# Tuning a minibinder against a Parapedobacter MORN repeat variant

The target is a MORN repeat variant from Parapedobacter, possibly a single domain of that protein.

Target sequence: MKTLLLLCAALLTSGKTTPEVTLPAADTYFYGTLNGKKFTGRPGEFYYWFAGEDLFLSCNFSESEMFYAWINGMGPTARTGTFAWYDGSSYAGQKGKAILQQIIHGNSYSRPDTWRKVCEPGGHTKYQASEGGITISKIETANGETFLEGTMTATLWDNRTRCNAAKAADVSIAFRIAESKL

Starting minibinder: MSEEERQSKRFARFVREYFEDLKDSKDEDDKAELRGFLKGMEYHIEKGPYSEEREKLYKEIEKVV

Backbone model:
């Protein structure tokens, strides 16, 4: 938390003349803005894991809220790249695409997500993906642990409304995360 | 209980709440969302500490997707 707060302050207040802050290799962070308000992942409560070839990430950032994200078809190991948000086809089988959800504890009817269903006159439907994606910019091994660094940017729609969901949030995230130790 | 174990139980609780809201849905998008949670849980079932609650939840979701 302390190191992340210092990094955020330096990045926000310094402009072009401040050198890039270098964190110790073992340090992790997950922070950003949600609707323009800063948030910071709770220490020890953000990480990634693989399920088959899919990469999953989670971050608790308050007592009641978490981000949950995944990249389909990342591979059995991580790789760098930019993985666009899911573009409105069936969730399953969208290799190389990503999803980000905001999960709010005790409010299962609010489902902000990086995709929405668009329903048009005449009963025709299609899907819309947010612009942006997950960028994994660096993969670093230190002391036997593998860390992923990157960013996410997205618009989230509250899919409680099944058609034409309203915008719920704009989110911008920077992360450096370690694999889950479970 | 370790911090990671606590996080895993919190994750399962969030998924339980979603499942209870979606379990009777006929909407394919709702089912696709549940499949995403099911896939994410596979790691915790395979690698995490045994939890009867997580095993039961996994099987319950599997039946409706």
């Amino acid at each position: 938390m302390k190191t992340l707060l210092l990094l955020c302050a330096a990045l926000l207040t310094s402009g072009k003349t401040t050198p890039e802050v270098t964190l110790p290799a073992a340090d992790t962070y997950f922070y950003g803005t949600l609707n323009g308000k800063k948030f910071t992942g709770r220490p020890g409560e953000f990480y990634y894991w693989f399920a088959g070839e899919d990469l999953f990430l989670s971050c608790n950032f308050s007592e009641s809220e978490m981000f949950y994200a995944w990249i389909n078809g990342m591979g059995p190991t991580a790789r760098t790249g930019t993985f666009a948000w899911y573009d409105g086809s069936s969730y399953a089988g969208q290799k190389g695409k990503a999803i980000l959800q905001q999960i709010i504890h005790g409010n299962s009817y609010s489902r902000p997500d990086t995709w929405r269903k668009v329903c048009e006159p005449g009963g025709h439907t299609k899907y819309q993906a947010s612009e942006g994606g997950i960028t994994i910019s660096k993969i670093e091994t230190a002391n036997g642990e593998t860390f992923l660094e990157g960013t996410m940017t997205a618009t989230l729609w509250d899919n409680r409304t099944r058609c034409n969901a309203a915008k719920a949030a704009d989110v911008s995230i920077a992360f450096r995360i370690a694999e889950s130790k479970l | 209980m370790s911090e990671e174990e606590r996080q895993s139980k919190r994750f399962a609780r969030f998924v339980r709440e979603y499942f209870e809201d979606l379990k009777d849905s006929k909407d394919e998008d709702d089912k696709a969302e549940l499949r995403g949670f099911l896939k994410g849980m596979e790691y915790h079932i395979e690698k995490g500490p045994y939890s009867e609650e997580r095993e039961k939840l996994y099987k319950e979701i599997e039946k409706v997707v």

All structures and binding effects here are computed, not measured, and reflect a model's assessment of each predicted interface.

## 1. E4W

The swap E4W, in the binder's first helix, is predicted to be neutral and is not kept. Glutamate lies against target K181 and L182 and hydrogen-bonds to the K181 backbone. Tryptophan preserves these contacts and spreads onto target Y47 and S180, while binder D21 loses its hydrogen bond to target S108. Covering more surface does not necessarily improve a design.

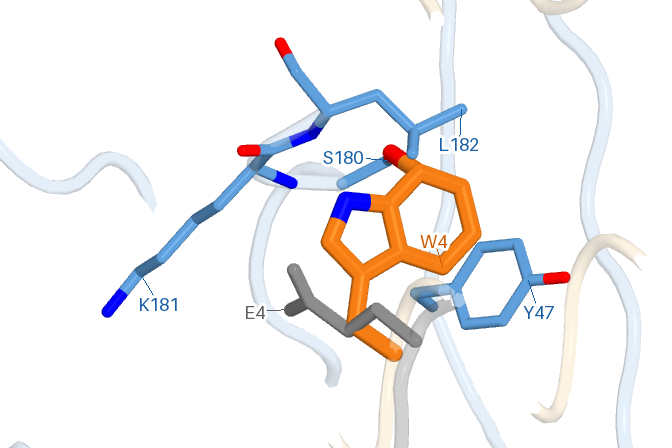
Binder swap E4W near target Y47, S180, K181 and L182, with the old side chain gray, the new one orange and target residues blue. Each close-up shows one of several predicted models, with close polar atoms joined by dashes; the description keeps to bonds found in a majority of the models.

## 2. K39F

K39F, in the second helix, brings a predicted loss. The lysine rests against target A51 and F56, a seemingly good setting for an aromatic ring, but the candidate cannot be placed reliably on the target. Target D54 is also nearby, so a flexible chain with a positive tip may suit this spot better than a rigid ring. Lysine stays.

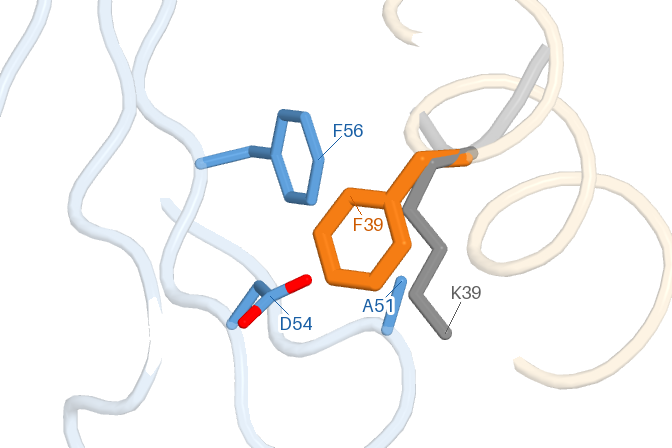
K39F laid onto the earlier design's pose, with target A51, D54 and F56.

## 3. D30S

Predicted binding is essentially unchanged by D30S, in the second helix. Serine gives up the aspartate's salt bridge to target R162 and finds no lasting partner. Other contacts shift, including a new salt bridge from binder K39 to target D54, which may compensate. The starting sequence remains the best design so far.

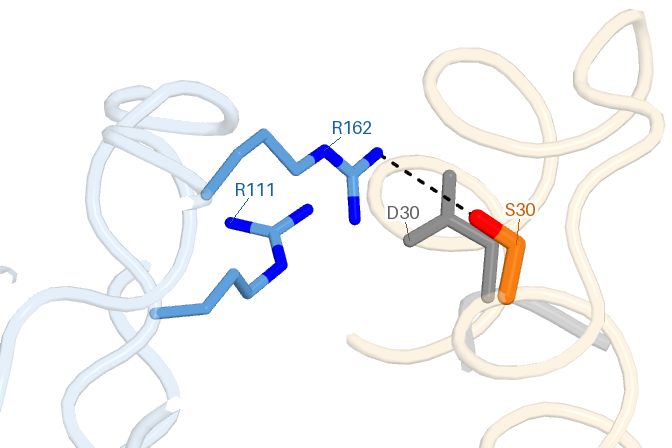
D30S beside target R111 and R162.

## 4. E4Q

E4Q is computed to be favorable, and this candidate becomes the best design so far. Glutamine is about the size of glutamate but uncharged. It still touches target K181 and L182, yet lacks the hydrogen bond to the K181 backbone, so its own contacts do not explain the gain. The benefit may lie elsewhere: binder R10 now hydrogen-bonds to the backbone of target S62 and E63, and binder R35 meets target Y91.

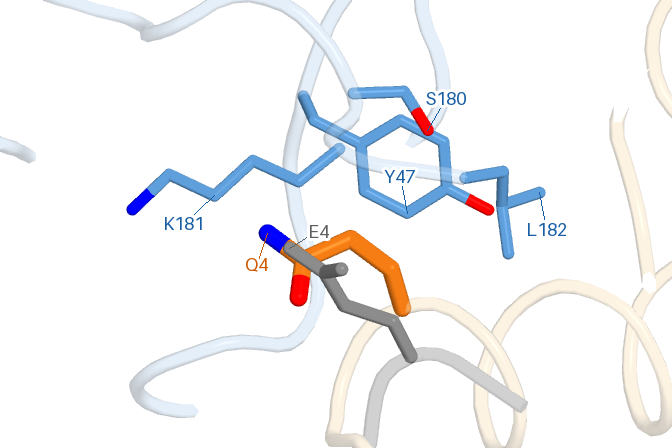
E4Q with target Y47, S180, K181 and L182.

## 5. K47S

K47S, in the second helix, is predicted to diminish binding and is dropped. Both side chains touch target L182, but serine lacks the long hydrocarbon stretch that lysine can lay against a leucine. The candidate also loses the contacts of binder R35 with target Y91 and binder K39 with target A51, suggesting that the helix sits less snugly.

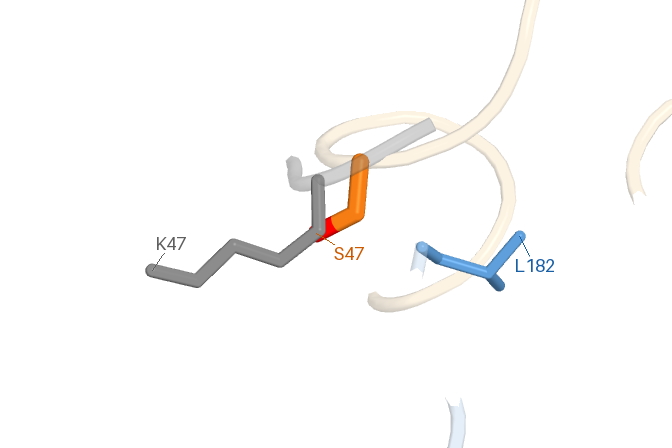
Binder K47S next to target L182.

## 6. E3Y

Predicted binding is weaker with E3Y, near the start of the first helix, so glutamate stays. It only grazes target P43 and G44, and tyrosine likewise just brushes target G44 and Y47. The ring apparently finds nowhere to settle. Binder R35 also leaves target Y91, but these changes give no clear reason for the loss.

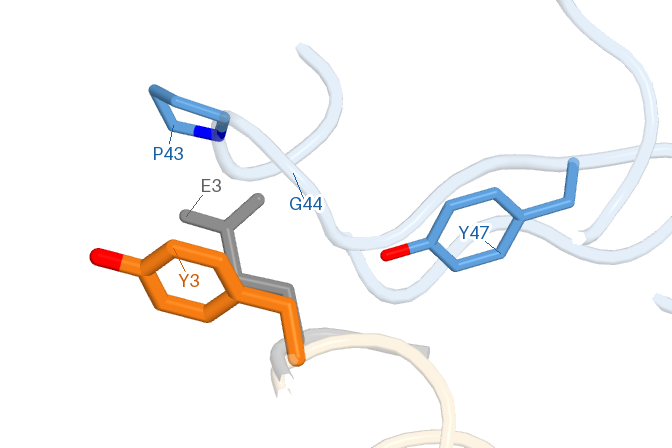
E3Y near target P43, G44 and Y47.

## 7. R6G

R6G, in the first helix, causes a large predicted loss and is discarded. The arginine has no consistent target contact, yet without it the model finds no convincing binding arrangement. Glycine makes the backbone flexible and tends to destabilize helices, so the likely cost is to the structure that positions neighboring interface residues.

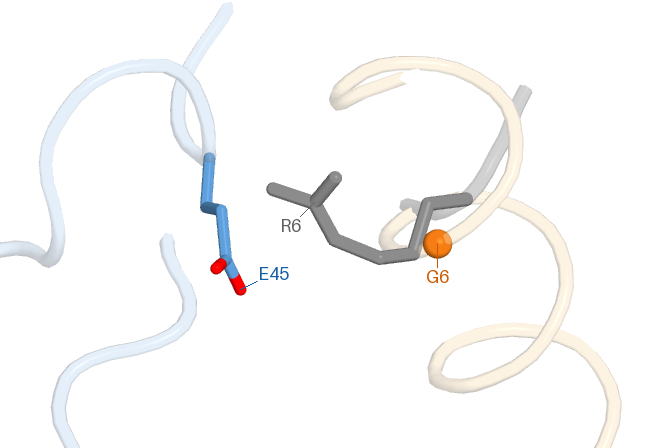
R6G with target E45.

## 8. G36I

G36I, in the second helix, yields a large predicted gain and joins Q4 in the best design so far. Glycine, with no side chain, only skims an aromatic patch formed by target F56, Y68, W70 and Y91. Isoleucine nestles against W70 and Y91, and its backbone hydrogen-bonds to Y68.

The branched hydrocarbon probably fills an empty space and shields these rings from water. Replacing a glycine may also steady the helix. Farther along, binder Y43 gains a hydrogen bond to target S180.

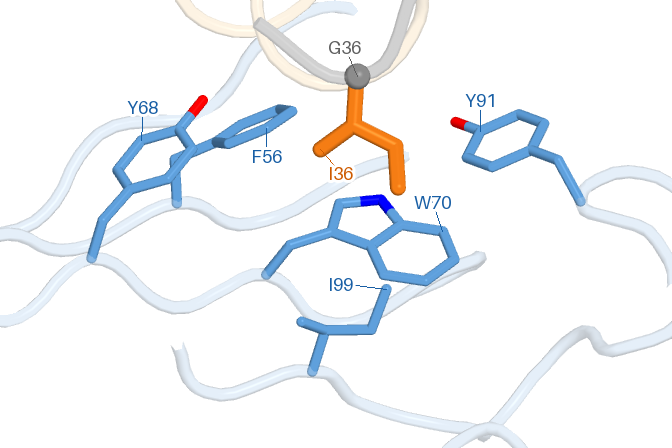
G36I among target F56, Y68, W70, Y91 and I99.

## 9. K47S

Tried on the design carrying I36, K47S is predicted to be strongly deleterious. Lysine leans on target L182, whereas serine now hardly reaches it. Contacts in the other helix rearrange too, with binder Q4 moving off target Y47 and S180 and onto L182. Losses in both backgrounds suggest that lysine's reach helps seat this end of the binder, and it is retained.

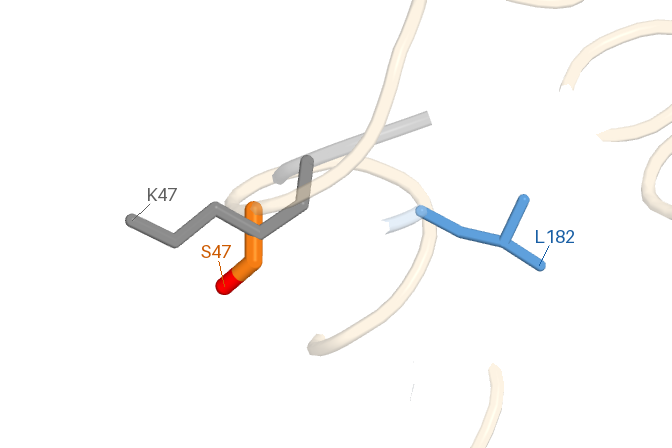
Binder K47S and target L182.

## 10. G40A

Predicted binding is stronger with G40A, one helical turn beyond binder I36, and the swap is carried forward. The hydrogen bond from the binder's backbone to target W49 survives, while the added methyl group touches target F56 and Y68. Alanine probably fills a small gap in the same aromatic surface, and it favors a helix more than glycine does. The gain comes even though binder I36 loses its backbone hydrogen bond to target Y68.

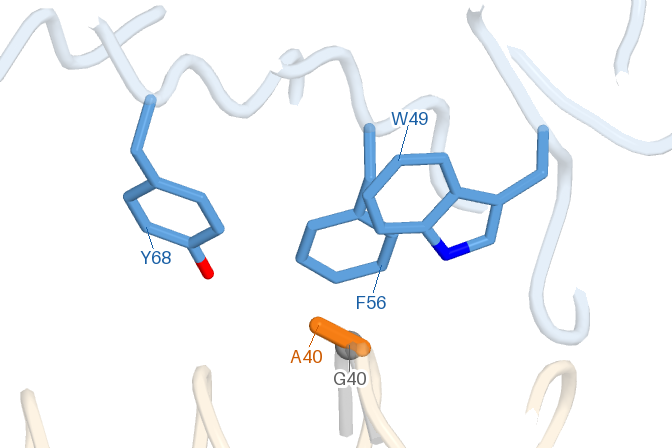
G40A with target W49, F56 and Y68.

## 11. H44F

H44F, another turn along the second helix, makes no appreciable difference to predicted binding. Histidine and phenylalanine both lie against target W49 and L182, so the more hydrophobic ring finds no new partner. Binder S8 also loses touch with target L182. The best design so far keeps its histidine.

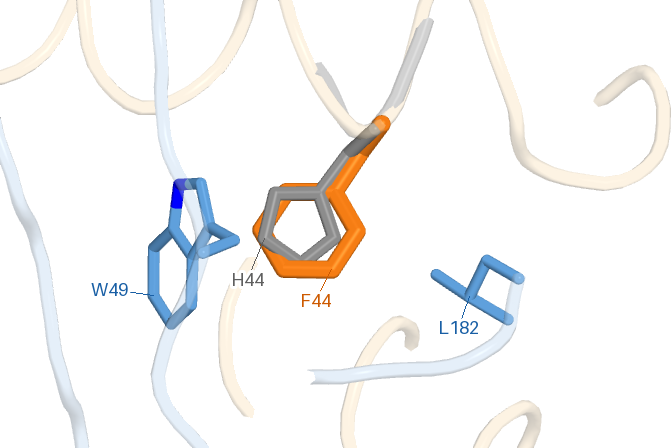
H44F against target W49 and L182.

## 12. Q4H

Q4H is predicted to boost binding, and joins I36 and A40 in the best design so far. By now the glutamine touches target Y47, S180 and K181 and hydrogen-bonds to S180 and the backbone of K181 and L182. Histidine covers the same surface but keeps only the bond to the K181 backbone.

Its compact, polar ring may simply fit better. Neighboring binder E3 may also contribute, since it gains a hydrogen bond to target Y47 and escapes a close approach to the similarly charged target E45.

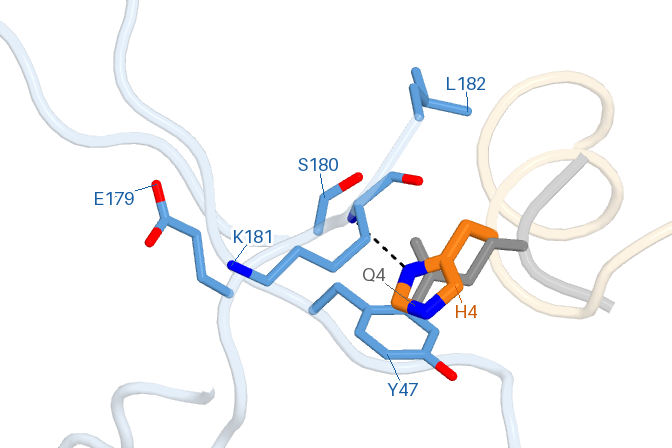
Q4H with target Y47, E179, S180, K181 and L182.

## 13. R13Q

In the first helix, R13Q is predicted to be neutral and is not adopted. Arginine lies along target H105 and hydrogen-bonds to it, while the shorter glutamine makes no persistent contact. The interaction seems dispensable, perhaps because binder F14 and E17 also engage target H105.

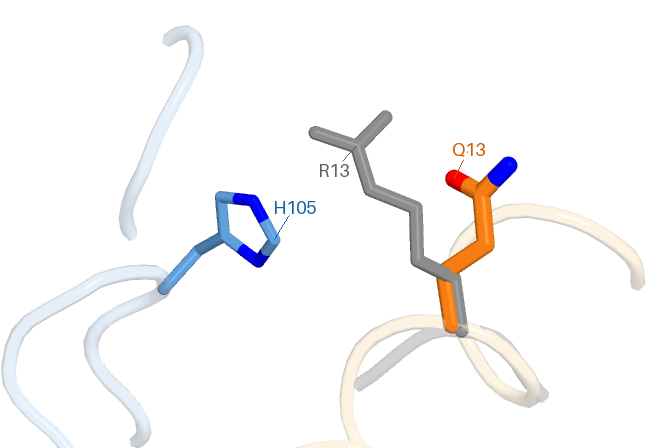
R13Q near target H105.

## 14. D27N

D27N, in the loop between the binder's helices, leaves predicted binding about the same, and aspartate stays. Removing the charge breaks a salt bridge to target K117, and asparagine only brushes target R162. Salt bridges exposed to water often contribute little, and binder D29 offers K117 another acidic partner.

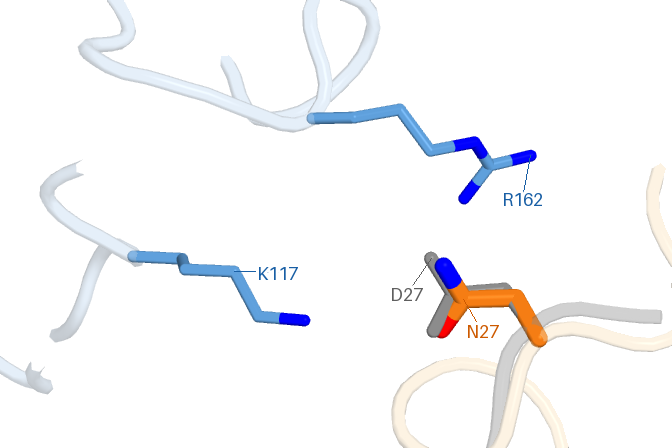
D27N with target K117 and R162.

## 15. E5L

Neither a gain nor a loss is predicted for E5L, in the first helix. Leucine touches target L182 just as glutamate does. Binder R6 gains a salt bridge to target E45, and binder Q7 a hydrogen bond to the backbone of target Y47, without net benefit. This position seems not to need a hydrophobic side chain, and the swap is set aside.

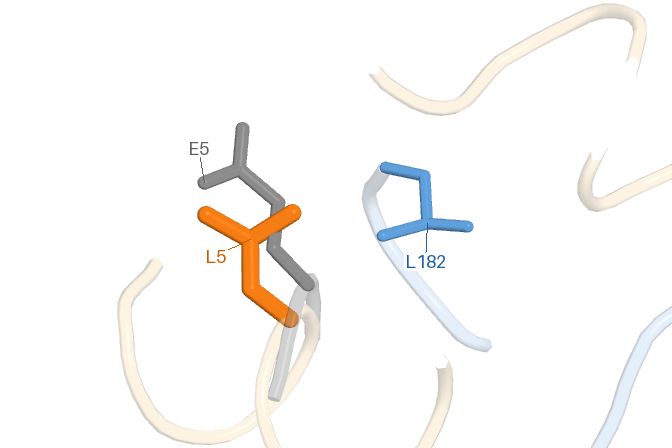
E5L beside target L182.

## 16. H44F

With binder H4 in place, H44F is computed to be unfavorable and is not kept. Either ring again contacts target W49 and L182. Binder H4 gains contacts with target S180 and L182, but binder Q7 leaves target E45 and binder S8 leaves target L182. Phenylalanine may be nudging the first helix, though the contacts do not settle this. A swap that is neutral in one background can be costly in another.

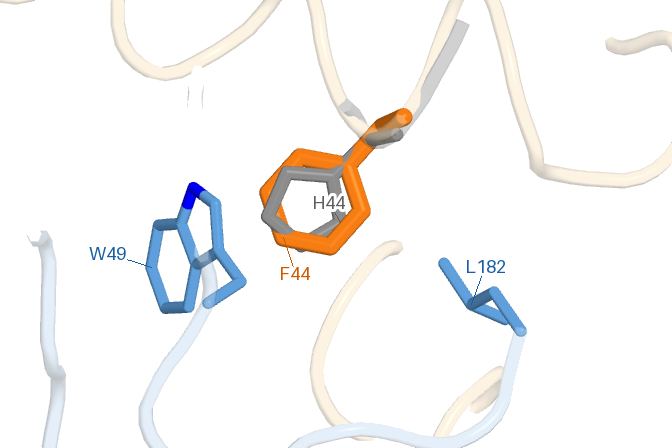
H44F with target W49 and L182.

## 17. H4K

H4K produces a large predicted loss, so histidine stays. Lysine touches only target L182, giving up histidine's contacts with target Y47, S180 and K181 and its hydrogen bond to the K181 backbone. Binder E3 also lets go of target G44 and Y47. A flexible, positive side chain may be repelled by target K181 and unsettle the start of the helix.

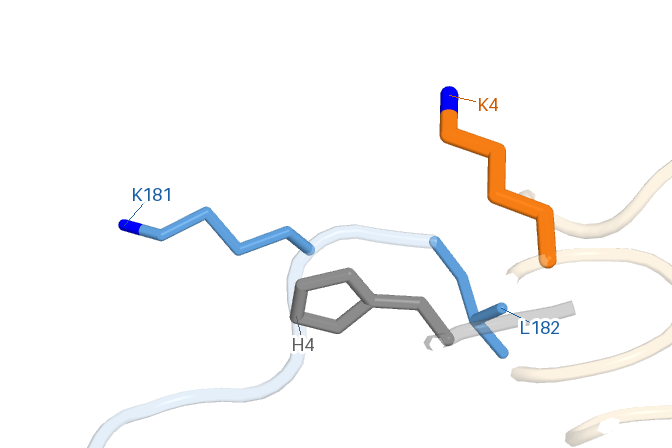
H4K with the old binder laid onto the new pose, showing target K181 and L182.

## The resulting design

The best design overall is candidate 12, which differs from the start by E4H, G36I and G40A. Its interface is modelled with confidence, and its predicted binding is much stronger than that of the starting design.

Final sequence: MSEHERQSKRFARFVREYFEDLKDSKDEDDKAELRIFLKAMEYHIEKGPYSEEREKLYKEIEKVV

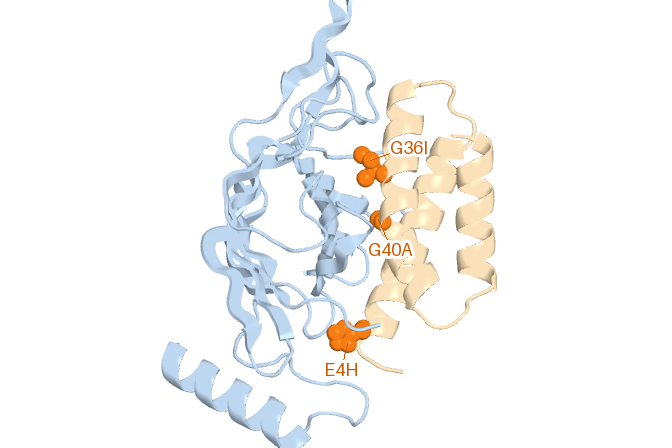
The whole final complex, with the target pale blue, the binder pale orange and side chains that differ from the start as orange spheres.

## What this target wants from a binder

Above all, the predictions favor nonpolar side chains on the target's aromatic surface of W49, F56, Y68, W70 and Y91: isoleucine at binder position 36 and a small alanine at 40. Binder F11, F14, F37 and Y43 extend the packing, and binder R10, E17, D29 and E33 add polar contacts, though none of these was varied.

At binder position 4, near target Y47 and K181, the predictions favor a medium-sized, largely uncharged polar residue, with histidine ahead of glutamine. They also favor keeping binder K39 beside target D54 and F56, binder H44 against target W49, and the long binder K47 against target L182. Binder positions 5, 13, 27 and 30 tolerate the swaps tried, even where a salt bridge is lost.

The changes to avoid, according to the predictions, are lysine at binder position 4, glycine at 6, serine at 47, tyrosine at 3, and phenylalanine at 39 or 44. Added hydrophobic bulk is predicted to help where it replaces a glycine facing the aromatic surface, and brings no benefit at the other positions tried.